Engineer: The target is the ribosomal silencing factor RsfS from Alphaproteobacteria, with this sequence: MAESLAKSLEDDKAEDLLFIDLQGKSSLADFMIIASGRSGRHVAALADHISQEAKKLTGRPASIEGMPNADWVLIDTGDVIVHLFRPEVREFYNLEKIWASDSAHMRDKAH

The starting design is an 80-residue minibinder: SEMLRRMLRATAEEMGVEISEESIDRQVEAVMRYLRTGDMSVFGDTLRRIEAEEEAILFLLFVQEGVRLRRALLRAAENQ

The predicted pose of the binder on its target:
């Protein structure tokens, strides 16, 4: 399921996607996906599509929080948690700096 | 408030993440504000202050638990 959701976001042109495997680390979720949309409208569209895809895959509706502003949207499918941000919000919250702290990984996504 | 602190400490221990009491205070306070307001933007300042990847992941999971908790509380209120 998590790979299908990540592919859906990529197909919809989500930016700066981070895929985090929480299996063996947390009982609260199996995977977390963090991505950006280009605008509030794009983030809202991504959220709608992810919710539809999760319902198709699980038979259950996903929970969506953060609408209609779409500055920071959380989609909770149970096993997979998706956080979507507008680019200026992601920058304001310093997310790129946090994940860029590992020197071995930090340049691949900026290219 | 005390339940949220216990939950955050337990999650941090499960993930092997060190978290200061100061950070615990900030994260719990943010969730408390979210419970009153339903506004995810209340989490932004706390997220901005986090410098460690593992603590950021912990916080994003804690945000999700706050959202789940608020929905449970609202559902309980509907049944009264």
């Amino acid at each position: 399921m998590a790979e299908s959701l990540a592919k859906s976001l990529e197909d919809d042109k989500a930016e700066d996607l981070l895929f985090i495997d929480l299996q063996g680390k947390s009982s609260l979720a199996d995977f977390m996906i963090i991505a950006s949309g280009r605008s509030g409208r794009h983030v809202a569209a991504l959220a709608d599509h992810i919710s539809q895809e999760a319902k198709k895959l699980t038979g259950r509706p996903a929970s969506i929080e953060g609408m209609p502003n779409a500055d920071w949207v959380l989609i909770d499918t149970g096993d997979v948690i998706v956080h979507l941000f507008r680019p200026e919000v992601r920058e304001f919250y310093n997310l790129e700096k946090i994940w860029a702290s590992d020197s071995a990984h930090m340049r691949d996504k900026a290219h | 408030s005390e339940m949220l602190r216990r939950m955050l400490r337990a999650t941090a221990e499960e993930m092997g993440v060190e978290i200061s009491e100061e950070s615990i205070d900030r994260q719990v306070e943010a969730v408390m504000r979210y419970l009153r307001t339903g506004d995810m933007s209340v989490f932004g300042d706390t997220l901005r202050r986090i410098e460690a990847e593992e603590e950021a992941i912990l916080f994003l999971l804690f945000v999700q638990e706050g959202v789940r908790l608020r929905r449970a509380l609202l559902r309980a209120a509907e049944n009264q």

How does it sit on the target?

Analyst: The structures and binding changes discussed here are computational predictions, not observations. Binder helix 4 supplies most of the interface. Its Ile57, Leu60, Leu61 and Val63 cover a largely hydrophobic surface that includes target Ile20, Leu28, Met32, Ile34 and Trp72. Further along, binder Arg68 and Arg71 form salt bridges with target Asp76 and Glu65, respectively. Met40, Phe43 and Leu47 of binder helix 3 gather around target Trp72, while Glu14 of binder helix 1 hydrogen-bonds to Ser27 in a target loop.

Engineer: With that as the working design, what does Leu60Arg do?

Analyst: It is expected to reduce affinity greatly. Binder Leu60 nestles among target Met32, Ile34, Trp72 and His83, and with arginine there the binder cannot be placed reliably. The likely cause is the cost of burying a charge in a mostly nonpolar pocket. Leucine stays.

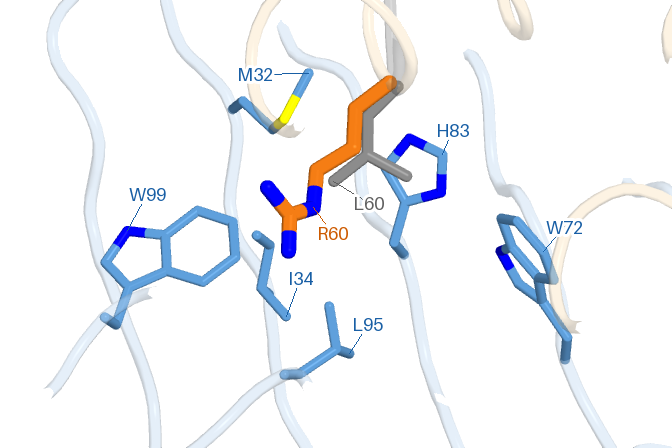
Leu60Arg, overlaid on the earlier pose near target Met32, Ile34, Trp72 and His83, with the old side chain gray, the new one orange and target residues blue. These views use one predicted model apiece and draw its polar contacts as dashes; some don't hold up in repeat predictions, and the text doesn't count them.

Engineer: What about Arg48Glu + Gln64Tyr?

Analyst: Predicted affinity is about the same, so neither edit is kept. Binder Glu48 still touches target Tyr93 but lacks the arginine's hydrogen bond to the Phe92 backbone. Binder Tyr64 retains the contact with target Ile81, reaches Leu28 and Leu74, and hydrogen-bonds to Asp76. Some helix 1 packing disappears too, so gains and losses may cancel.

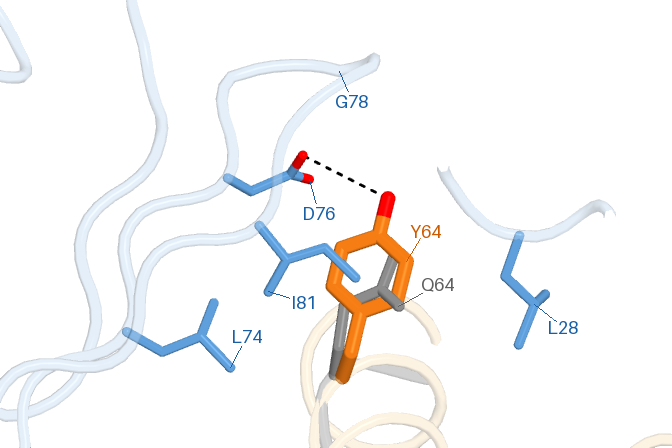
Gln64Tyr beside target Leu28, Leu74, Asp76 and Ile81.

Engineer: And Phe43Trp + Leu61Phe?

Analyst: That variant is predicted to bind more weakly and is dropped. Binder Trp43 rests against target Trp72, as the phenylalanine does. Binder Phe61 keeps the leucine's partners and adds target Ser26, Ala29 and Ile81, but binder Glu14 loses much of its hold on target Ser26 and Ser27. Extra bulk may disturb the fit at that loop, though neither edit can be singled out.

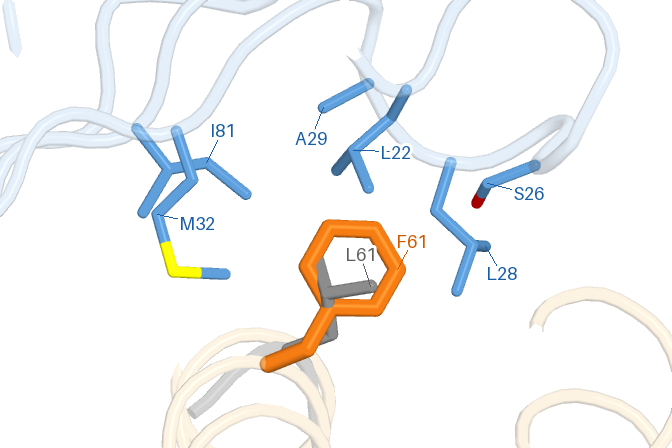
Leu61Phe among target Leu22, Ser26, Leu28, Ala29, Met32 and Ile81.

Engineer: How does Ala56Leu fare?

Analyst: Expected affinity hardly moves, and alanine remains. On binder helix 4, the alanine touches target Ile98 and Trp99, whereas leucine touches Leu95 and Ile98. Binder Glu53 also loses its hydrogen bond to target Trp99. The larger side chain seems merely to trade contacts.

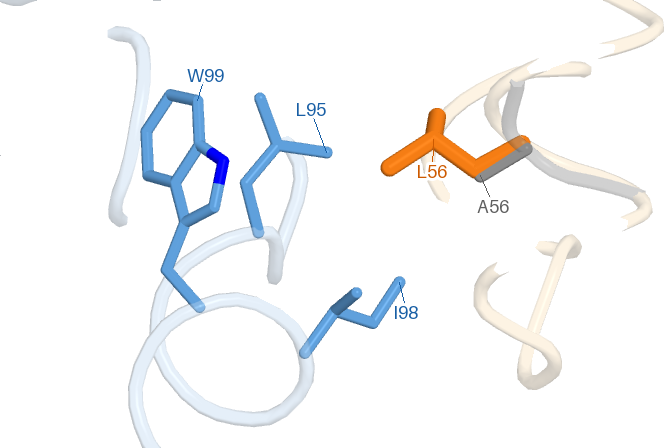
Ala56Leu next to target Leu95, Ile98 and Trp99.

Engineer: What happens with Val31Gln + Glu65Gln?

Analyst: The pair is expected to enhance affinity, and both edits enter the working design. The contacts do not explain why. Position 31 on binder helix 2 has no persistent target partner before or after, and binder residue 65 lies against target Leu28 either way. Removing a charge beside that leucine could help, but the two edits' effects are not separated.

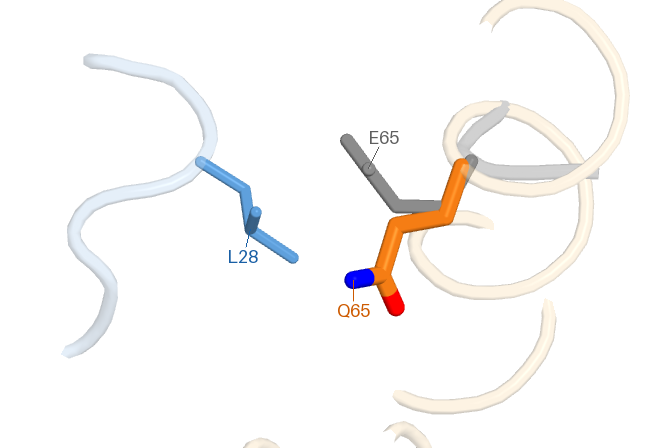
The binder's Glu65Gln edit beside target Leu28.

Engineer: What does Thr11Asn do?

Analyst: It leaves predicted binding essentially unchanged and is not adopted. Thr11 on binder helix 1 leans on target Leu28, which asparagine only grazes. That contact appears to contribute little.

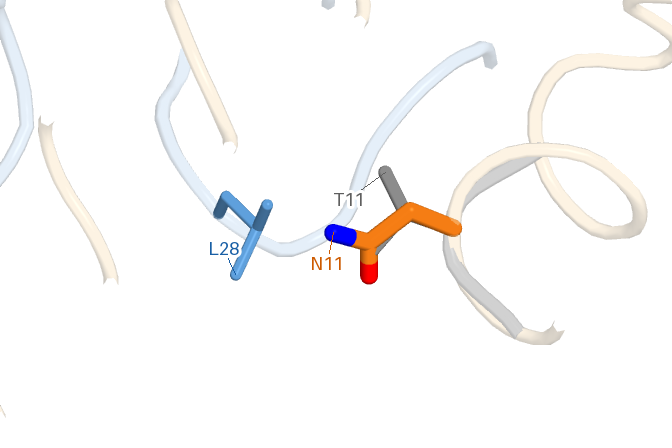
Thr11Asn near target Leu28.

Engineer: And Gly44Ile + Arg71Tyr?

Analyst: This variant is predicted to bind far more weakly, so the working design stands. Binder Gly44 only brushes target Trp72 and Tyr93, while binder Arg71 pairs with target Glu65 and hydrogen-bonds to the backbone of target Ile64. The variant has no dependable bound arrangement to compare. Losing the arginine's polar interactions is a plausible cause, but the edits come together.

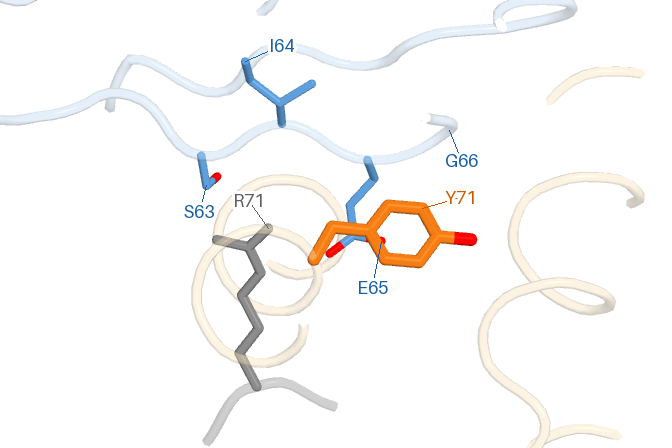
Arg71Tyr, overlaid on the earlier pose beside target Ser63, Ile64, Glu65 and Gly66.

Engineer: How about Leu47Val + Val63Trp?

Analyst: Together they are expected to reduce affinity sharply, and both are discarded. Shortening binder Leu47 gives up target Trp72 and Phe85, leaving Tyr93 and Leu95. Binder Trp63 keeps the valine's contact with target Trp72 and adds His83, while helix 1 loses packing against target Ser26 and Ser27. One edit may leave a gap while the other crowds the area around target Trp72.

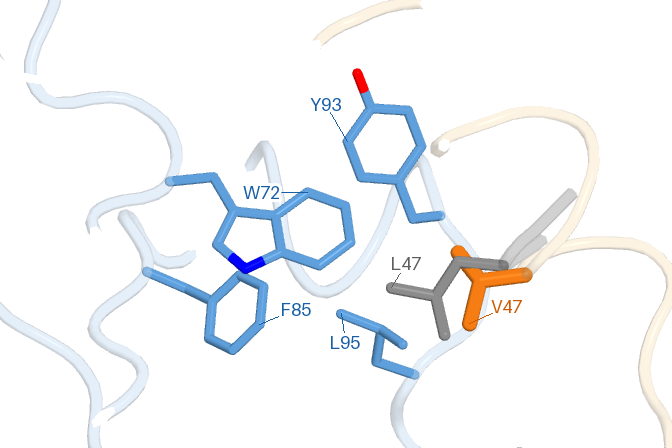
Leu47Val with target Trp72, Phe85, Tyr93 and Leu95.

Engineer: What is the result for Val67Arg?

Analyst: The binder is predicted to bind more weakly, so valine stays. Binder Val67 sits against target Glu65 and Leu74. Arginine keeps both, forms a salt bridge with that glutamate, and hydrogen-bonds to target Ser63 and the Ile64 backbone. These added contacts do not account for the loss. Possibly it competes with binder Arg71, a helical turn away, which uses the same patch.

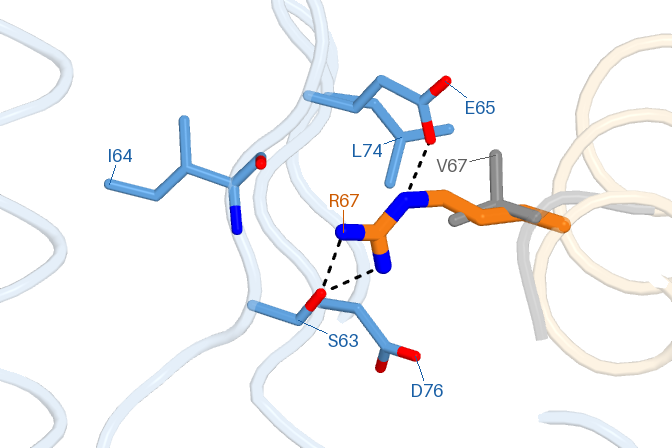
Val67Arg facing target Ser63, Ile64, Glu65 and Leu74.

Engineer: And Gln64Trp?

Analyst: It is expected to reduce affinity and is set aside. Where binder Gln64 touches target Ile81, tryptophan also spreads over Leu28 and Leu74 and hydrogen-bonds to Asp76. Meanwhile, binder Leu61 loses target Leu28. The earlier tyrosine makes similar contacts in a variant with no net gain, so filling this space seems to offer little, and the bigger ring may displace neighboring packing.

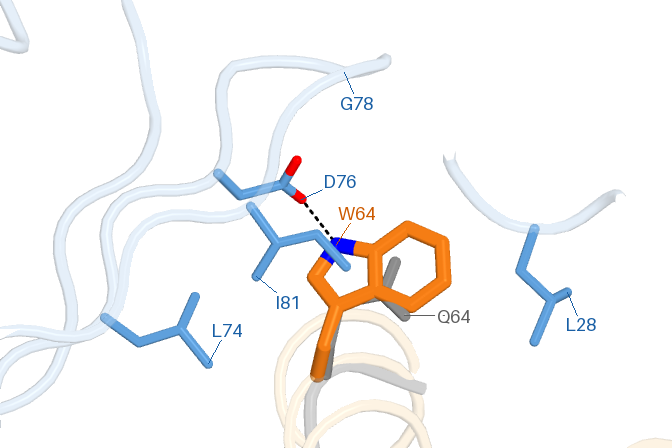
Gln64Trp beside target Leu28, Leu74, Asp76 and Ile81.

Engineer: What about Gly44Ile + Gln64Ala?

Analyst: This variant is predicted to bind more tightly and becomes the working design. Ile44 on binder helix 3 settles against target Trp72, which glycine scarcely reaches, and binder Ala64 still touches target Ile81. Binder Ser41 also gains a hydrogen bond to target Asp71. Better cover for the tryptophan and a smaller residue at 64 could each contribute. Since isoleucine is tolerated here, Arg71Tyr looks the likelier cause of the earlier pair's large loss.

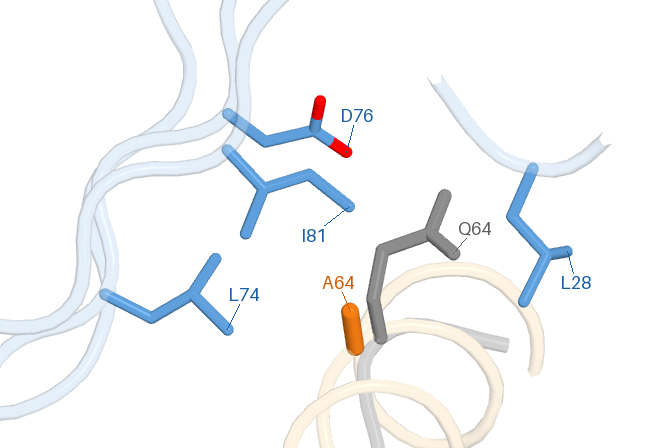
Gln64Ala beside target Leu28, Leu74, Asp76 and Ile81.

Engineer: From there, what does Ile44Asp do?

Analyst: That edit is expected to reduce affinity, so isoleucine is retained. Binder Asp44 gives up target Trp72 and instead touches and hydrogen-bonds to Tyr93. Binder Phe59 also loses target Trp72, and the bond from binder Ser41 to target Asp71 goes. This suggests that nonpolar cover suits the spot better than a charged hydrogen-bonding group.

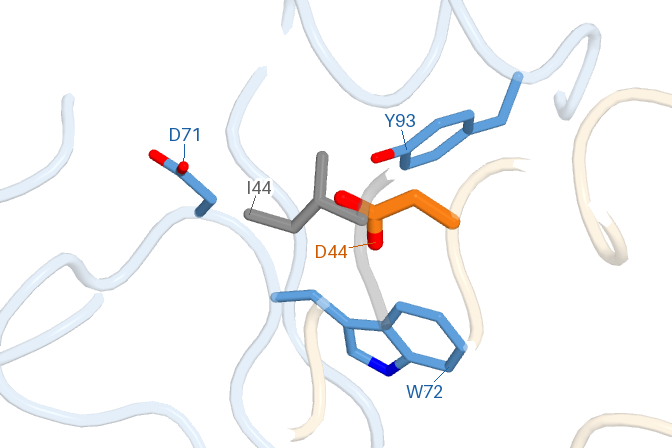
Ile44Asp near target Asp71, Trp72 and Tyr93.

Engineer: How does Val63Phe fare?

Analyst: It is predicted to bind much more weakly and is not kept. Binder Val63 now contacts target Trp72 and His83, and phenylalanine adds Leu74. However, binder Phe59 comes away from target Trp72, and hydrogen bonds to target Ser27 and Asp71 are lost. A large ring here may wedge the surfaces apart, which would also fit the variant containing Val63Trp.

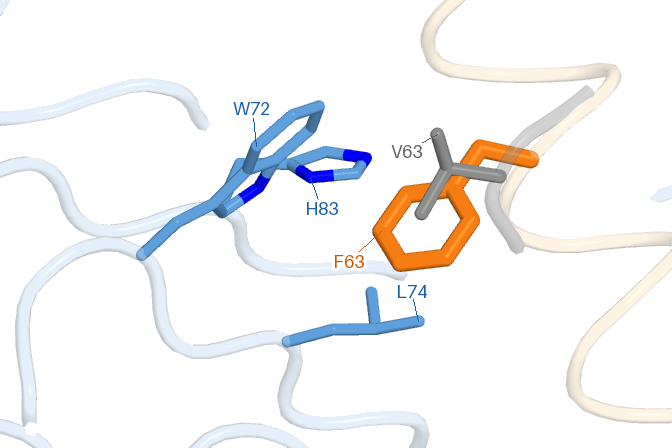
Val63Phe with target Trp72, Leu74 and His83.

Engineer: And Leu4Pro?

Analyst: Proline is expected to enhance affinity, and it joins the working design. Neither residue makes lasting contact with the target, so the interface offers no explanation. Proline might alter how binder helix 1 begins, but that is conjecture.

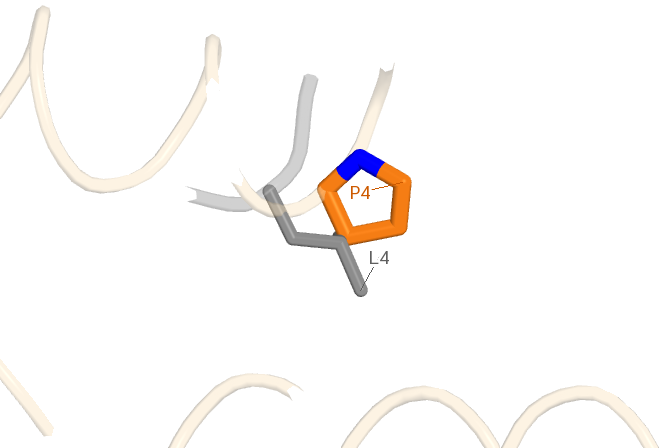
Leu4Pro, with no target residue close enough to be drawn.

Engineer: What happens with Met3Phe + Thr11Gln?

Analyst: No appreciable change in affinity is predicted, and neither edit carries forward. Binder position 3 has no stable target contact with either side chain, and binder Gln11 only skims target Leu28, as the threonine now does. Both positions seem peripheral.

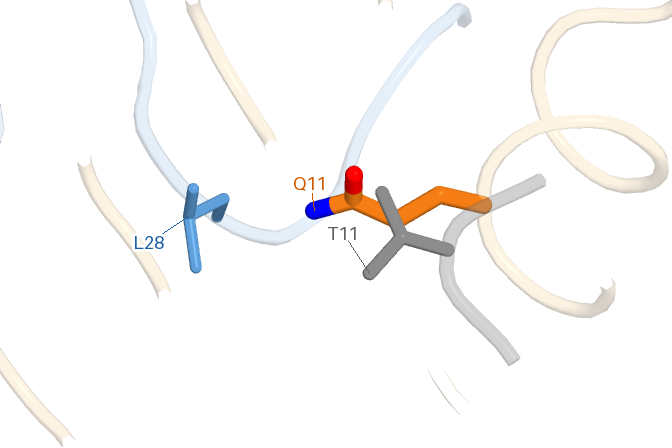
Thr11Gln near target Leu28.

Engineer: What about Ser41Arg?

Analyst: The variant is predicted to bind about as tightly as the working design, which keeps its serine. Binder Ser41 no longer has a consistent target partner at this stage, whereas arginine reaches target Asn69 and Asp71. Those contacts may be too exposed to add much.

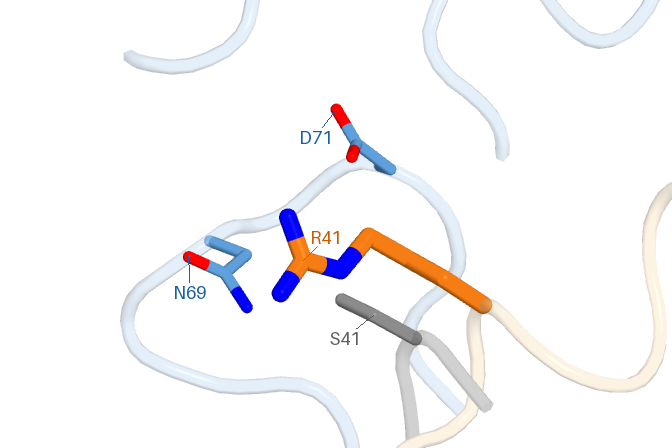
Ser41Arg beside target Asn69 and Asp71.

Engineer: Which design comes out best overall?

Analyst: The one carrying Leu4Pro + Val31Gln + Gly44Ile + Gln64Ala + Glu65Gln. It is predicted to bind far more tightly than the starting design, and its interface is modelled with confidence. Its sequence is: SEMPRRMLRATAEEMGVEISEESIDRQVEAQMRYLRTGDMSVFIDTLRRIEAEEEAILFLLFVAQGVRLRRALLRAAENQ

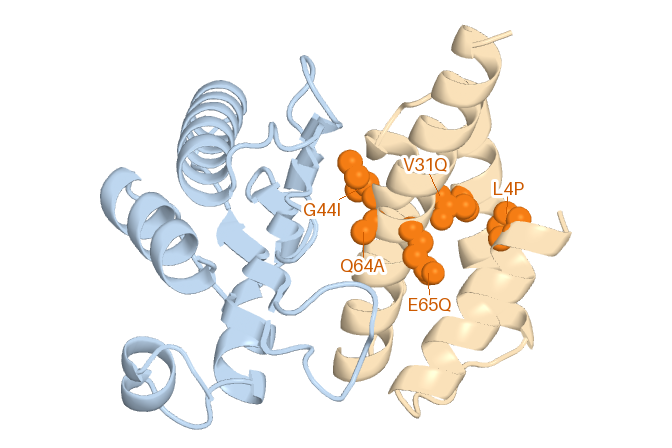
The whole final complex, with the target pale blue, the binder pale orange and side chains that differ from the start as orange spheres.

Engineer: So what does this target want from a binder?

Analyst: The predictions favor closely fitted hydrophobic packing around target Trp72. Binder Met40, Phe43, Ile44 and Leu47 supply it from helix 3, and Phe59, Leu60 and Val63 from helix 4, with Ile57 and Leu61 covering the adjoining nonpolar surface. Leucine is preferred at binder position 60, compact valine at 63 and 67, and isoleucine over aspartate at 44. A small residue at 64 and a neutral one at 65 also appear suitable, though each comes with a partner edit.

Around that core, the favored design keeps its polar anchors: binder Glu14 at target Ser27, binder Tyr34 at target Glu65, binder Arg68 at target Asp76, and binder Arg71 near target Ser63.

The predictions argue against arginine at binder position 60 or 67, an aromatic ring at 63 and tryptophan at 64. From paired edits, they also suggest caution about shortening Leu47, enlarging Phe43 and Leu61, or replacing Arg71. Extra contacts from a bigger side chain repeatedly bring no predicted gain, so the residues favored are those that fit without disturbing their neighbors.